# Designing a minibinder against a cell wall glycosyltransferase

The target is a glycosyltransferase involved in cell wall biosynthesis.

Target sequence: MRIGLLASMGHMIDSFFTGFITSWESAGHTVSVAAGTPVDDGRSVEIDGLTRRPGPGILRAGQGLRRWVDEQRLDVVVTNSATASSIVRMSRVSAPVVYFCHGLHWNSGRHADERLWQFVEAALLSRTAGVITINADDLAWFAARLDDRRVLNLPAGVGLDLAAYPPSPVPSRRALSVQELRLLWVGEFSPRKRPGLALDLALRLRDAGIPFTLRMLGQGDLLTSTRARIRDLSLESQVEAPGRGDAAAELASSHSLIHTATWEGLPRVMLESLAVGRRAYAFDVKGVRDIPHAVLSPDADTTALADRIAADWVSGALLQPPGFDRETLDVSHSAERIRRFLEDVVVGPQFITARGDRARQSPPGLTSESQNGTP

Starting binder: MDDDELFYLEFKKIMLEGMREFGASEEQEERFEKFLTKNAKNPDEVLVSFFEKYENFYGELDEFFDYFFDR

All structures and binding effects described here are computed predictions, not measurements.

## Variant 1

What follows from changing tyrosine 54 to valine in the binder's third helix?

Predicted binding is stronger, so this variant becomes the reference, the design on which further replacements are made and judged. Valine keeps tyrosine's contacts with target Trp117 and Val120 and adds Leu116, while binder Phe7 gains target Ile87. A compact side chain may fit this hydrophobic patch better.

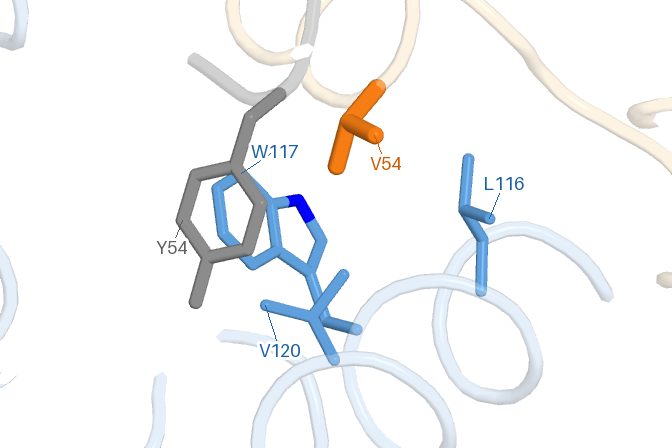
Tyrosine 54 (gray) to valine (orange), with target Leu116, Trp117 and Val120 in blue. These views use one predicted model apiece and draw its polar contacts as dashes; the text follows the consensus of the predictions, so the two can differ.

## Variant 2

How does glutamate 10 to methionine, in the first helix, fare?

Predicted affinity falls, and the reference stands. Glutamate lies against target Met90 and Arg92 and forms a salt bridge with Arg127. Methionine touches only Arg127 and cannot pair with its charge, suggesting that this arginine-lined spot prefers an acid.

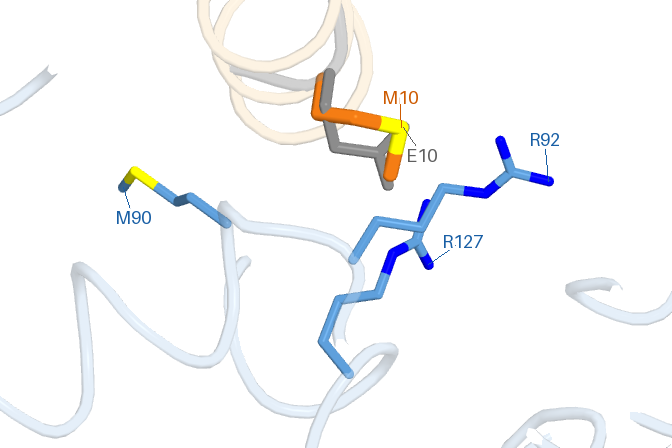
Glutamate 10 to methionine, with target Met90, Arg92 and Arg127.

## Variant 3

What happens when arginine 20 to glutamate, in the first helix, accompanies glutamate 60 to proline, in a loop?

The pair comes out ahead in the prediction and is kept. Neither residue at position 20 steadily touches the target. Proline only grazes target Arg115, where glutamate makes a salt bridge, and binder Asp3 loses its bridge to target Arg66. The contacts do not explain the gain, and neither replacement can be credited alone.

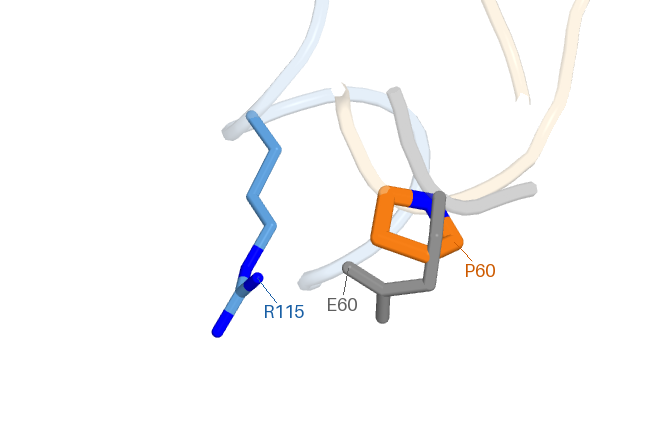
Glutamate 60 to proline, with target Arg115.

## Variant 4

What does phenylalanine 57 to threonine do in the loop after the third helix?

It is predicted to diminish binding sharply and is dropped. Phenylalanine rests on target Leu116, whereas the small, polar threonine just brushes target His105. The binder shifts, and its Leu61, Phe64 and Phe65 lose their contacts on the target's Leu116 and Phe119 patch. The ring probably helps seat the fourth helix.

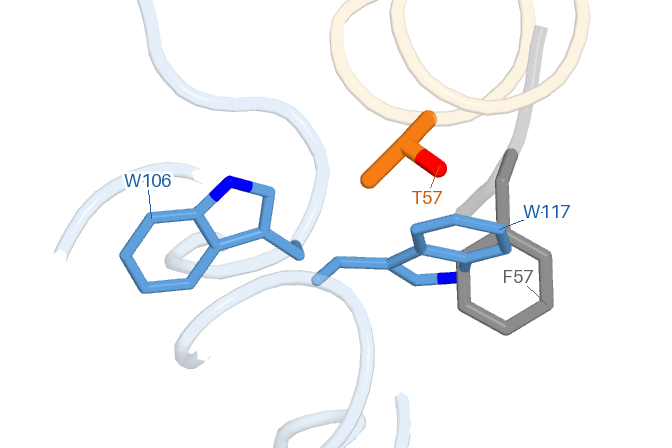
Phenylalanine 57 to threonine, with the old binder laid onto the new pose beside target Trp106 and Trp117.

## Variant 5

How does leucine 47 to lysine, in the third helix, compare with the reference?

Predicted binding is far weaker, so leucine stays. It nestles against target Ile58 and Leu59, while the lysine variant cannot be placed reliably on the target. Burying a charge against these hydrophobic side chains is a likely cause.

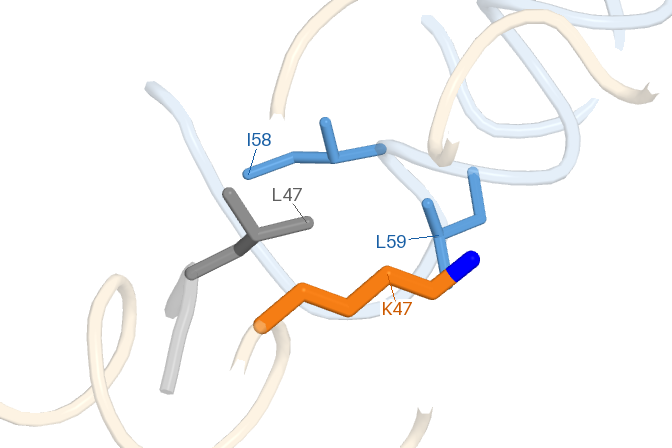
Leucine 47 to lysine, overlaid on the earlier pose, with target Ile58 and Leu59.

## Variant 6

What is the effect of aspartate 44 to glutamate in the same helix?

Predicted affinity rises, giving a new reference. Both acids touch target Leu59, but glutamate also hydrogen-bonds to the backbone of target Gly57. Its extra methylene plausibly supplies the reach, and the gain comes despite binder Phe7 losing target Ile58.

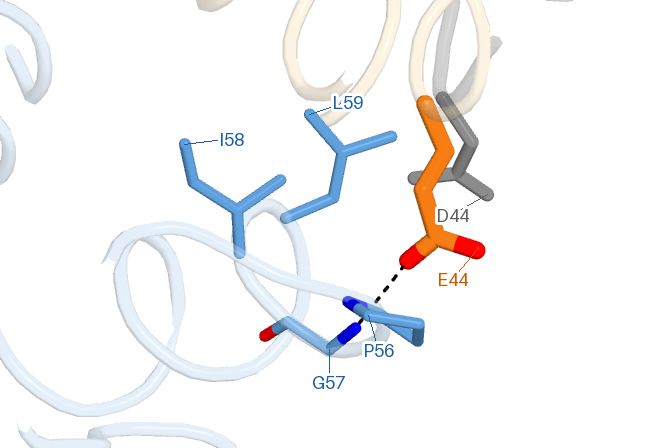
Aspartate 44 to glutamate, with target Pro56, Gly57, Ile58 and Leu59.

## Variant 7

What comes of combining glutamate 10 to lysine, methionine 15 to glycine and glutamate 17 to isoleucine in the first helix with phenylalanine 64 to isoleucine in the fourth?

The variant comes out far behind in the prediction and is discarded. Its placement is too uncertain to assign contacts. In the reference, binder Glu10 and Glu17 pair with target Arg127, binder Met15 touches target Phe119, and binder Phe64 touches target Leu116. Charge repulsion, lost packing and a helix loosened by glycine could all contribute.

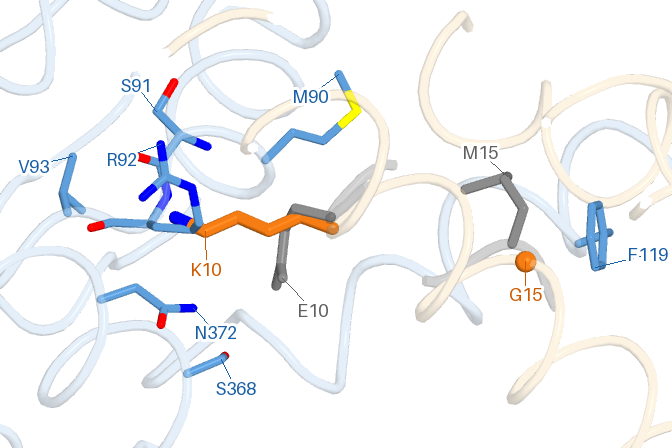
Glutamate 10 to lysine and methionine 15 to glycine, overlaid on the earlier pose, with target residues including Met90, Arg92 and Phe119.

## Variant 8

Where does aspartate 4 to asparagine, in the first helix, leave the design?

Predicted binding is about the same, and the reference stays. The amide preserves the contact with target Leu59 and the hydrogen bond to target Gln63, so the charge seems dispensable. Binder Glu55 loses its salt bridge to target Arg53 without evident cost.

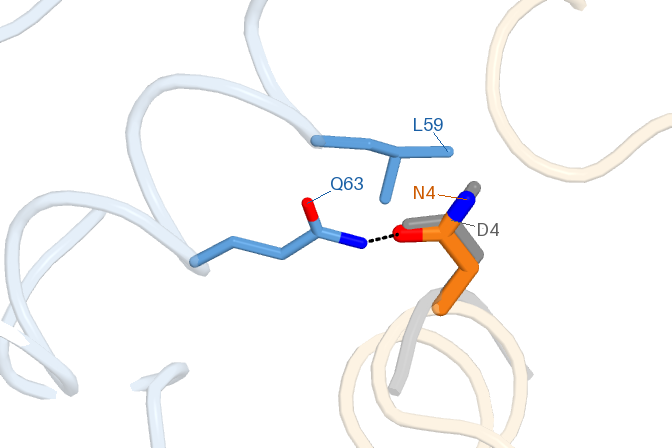
Aspartate 4 to asparagine, with target Leu59 and Gln63.

## Variant 9

What about glutamate 55 to aspartate, in the third helix?

Predicted affinity holds roughly level, and the replacement is not kept. The shorter acid still pairs with target Arg53 and adds a hydrogen bond to target Trp117, which brings no apparent advantage.

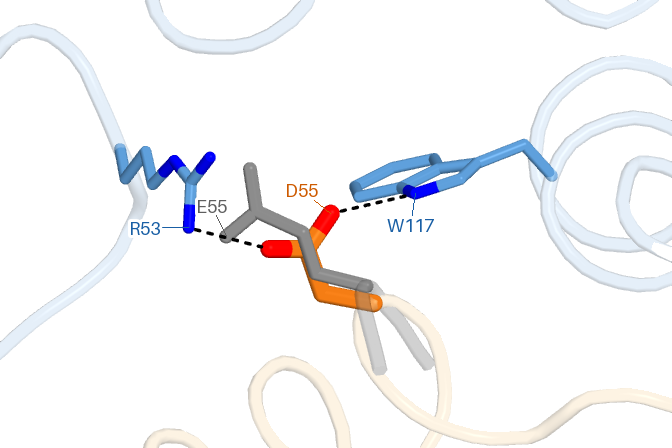
Glutamate 55 to aspartate, with target Arg53 and Trp117.

## Variant 10

How do phenylalanine 7 to isoleucine and phenylalanine 64 to methionine, in the first and fourth helices, fare together?

They are predicted to diminish binding, and both phenylalanines stay. Isoleucine retains much of the ring's footprint but trades target Ile87 for Gln63 and Arg66. Position 64 leaves target Leu116 for Gly103, Leu104, His105 and Trp263.

The binder shifts, making other new contacts, but its Met15, Pro43 and Val54 lose target Phe119, Leu59 and Val120, respectively. Either ring, or both, may help hold the reference pose.

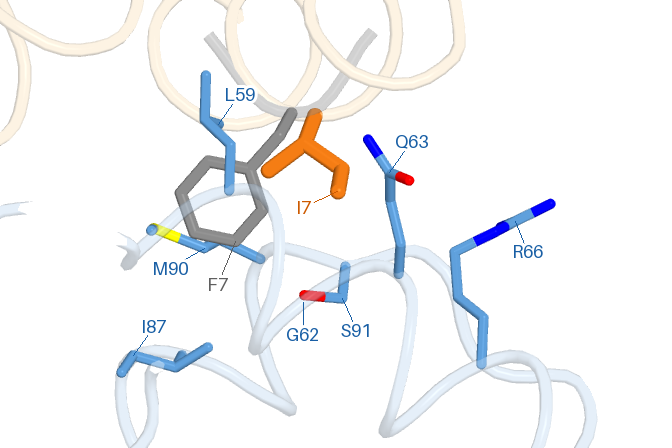
Phenylalanine 7 to isoleucine, with target Leu59, Gly62, Gln63, Arg66, Ile87, Met90 and Ser91.

## Variant 11

What if glutamate 17 to aspartate, in the first helix, joins glutamate 55 to aspartate?

The prediction is essentially a tie, leaving the reference in place. Binder Asp55 pairs with target Arg53 and both touches and hydrogen-bonds to target Trp117. Position 17 loses its salt bridge to target Arg127 and has no lasting contact. Since Asp55 alone makes little difference, that bridge appears expendable.

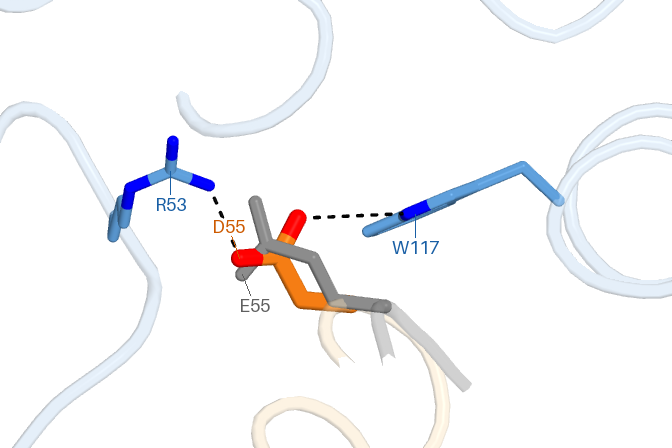
Glutamate 55 to aspartate, with target Arg53 and Trp117.

## Variant 12

What results from lysine 13 to glutamate and glutamate 44 to aspartate in the helices, plus lysine 41 to serine and tyrosine 58 to arginine in the loops?

Predicted binding is weaker, and none is kept. Position 13 exchanges a like-charge approach to target Arg127 for a salt bridge with target Arg358, while position 41 still makes no stable contact. Binder Asp44 gives up the hydrogen bond to target Gly57. Position 58 leaves target Asp113 and Glu114 and brings a positive charge near target Arg115. Undoing variant 6 probably hurts, and the new repulsion may add to the cost.

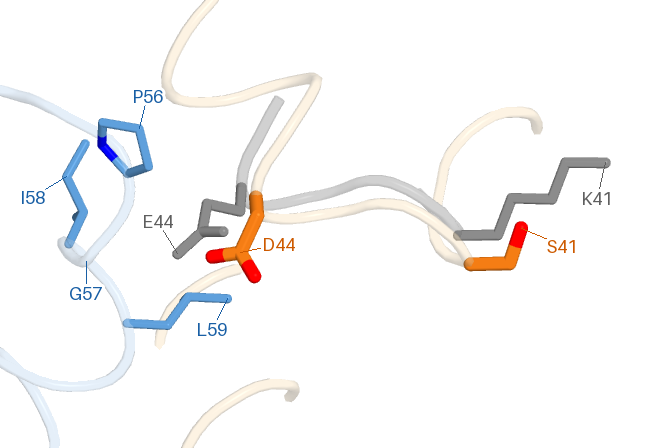
Glutamate 44 to aspartate and lysine 41 to serine, with target Pro56, Gly57, Ile58 and Leu59.

## Variant 13

How does the design respond to phenylalanine 22 to alanine, in the first helix?

Predicted affinity hardly moves, and the reference is retained. Alanine still touches target Phe119 but loses Ala122, while binder Asp3 gains target Arg66. This ring seems to contribute little.

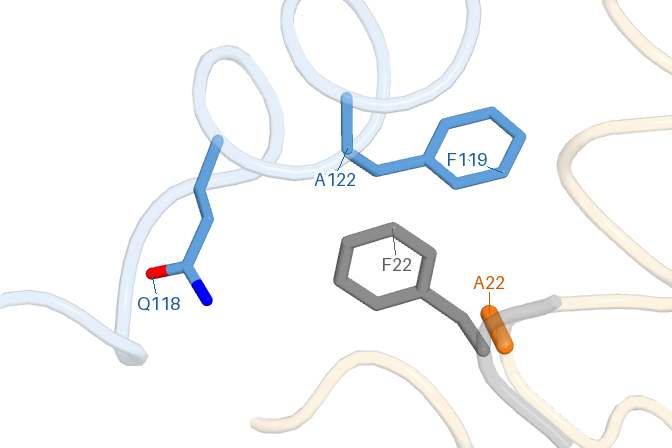
Phenylalanine 22 to alanine, with target Gln118, Phe119 and Ala122.

## Variant 14

What do glutamate 10 to aspartate, in the first helix, and tyrosine 58 to methionine, in the loop, do together?

Predicted affinity falls steeply, and both are dropped. Aspartate forms salt bridges with target Arg92 and Arg127 but loses Met90, and binder Glu17 loses its bridge to target Arg127. Methionine leaves target Asp113 and Glu114 and only skims Arg115. Glutamate's length may matter as well as its charge, though the two replacements cannot be separated.

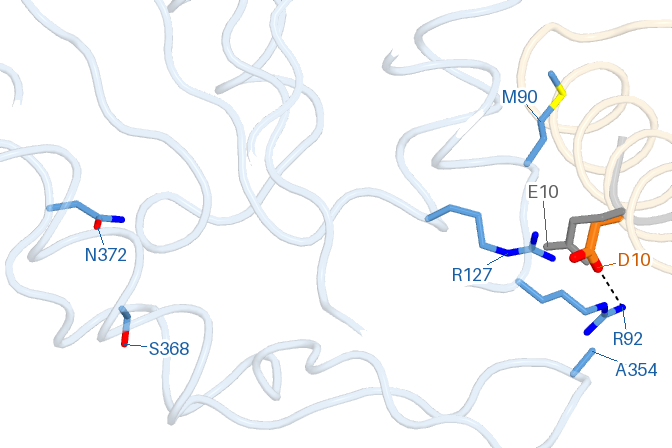
Glutamate 10 to aspartate, with target residues including Met90, Arg92 and Arg127.

## Variant 15

What follows from methionine 15 to phenylalanine and glutamate 17 to aspartate in the first helix, with tyrosine 58 to lysine and proline 60 to serine in the loop?

The combination is predicted to boost binding and becomes the reference. Where methionine touches only target Phe119, phenylalanine also reaches Val120, Ala123 and Leu124. Position 17 gives up target Arg127, and position 58 gives up target Asp113 and Glu114. Neither now has a steady partner, nor does position 60 before or after.

Binder Phe22 gains target Gln118, and binder Leu61 gains target Arg115 and Leu116. Fuller hydrophobic packing is a plausible explanation, but no variant isolates Phe15.

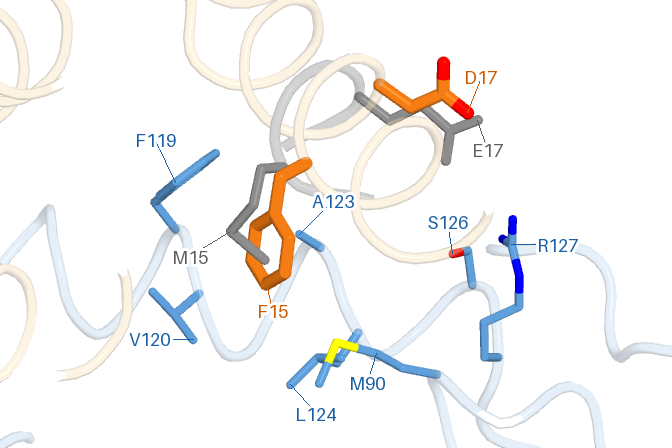
Methionine 15 to phenylalanine and glutamate 17 to aspartate, with target residues including Phe119, Val120, Ala123, Leu124 and Arg127.

## What the predictions favor

Variant 15 is the best design overall, with predicted binding far stronger than at the start.

Its sequence: MDDDELFYLEFKKIFLDGMEEFGASEEQEERFEKFLTKNAKNPEEVLVSFFEKVENFKGSLDEFFDYFFDR

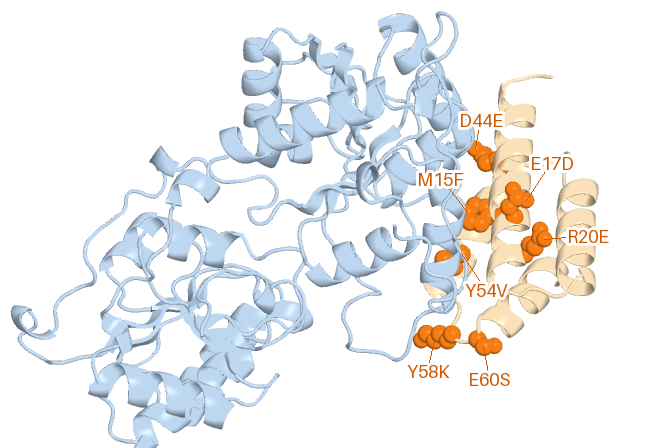
The final complex, with the target pale blue, the binder pale orange and side chains that differ from the start as orange spheres.

The predictions favor hydrophobic cover over two target regions. Around target Ile58, Leu59 and Met90, they favor binder Leu47 and probably Phe7. Along target Leu116 to Leu124, they favor a compact Val54 and an aromatic Phe57 on the binder, with Phe15 and Phe64 supported only by combined replacements.

Among polar binder residues, they favor Glu44, long enough to reach the backbone of target Gly57, and Glu10, which spans target Met90 and Arg127. Binder positions 4, 17, 22 and 55 tolerate some change.

They argue against lysine at binder position 47, a small polar residue at 57, removing the acid at 10 and shortening the acid at 44.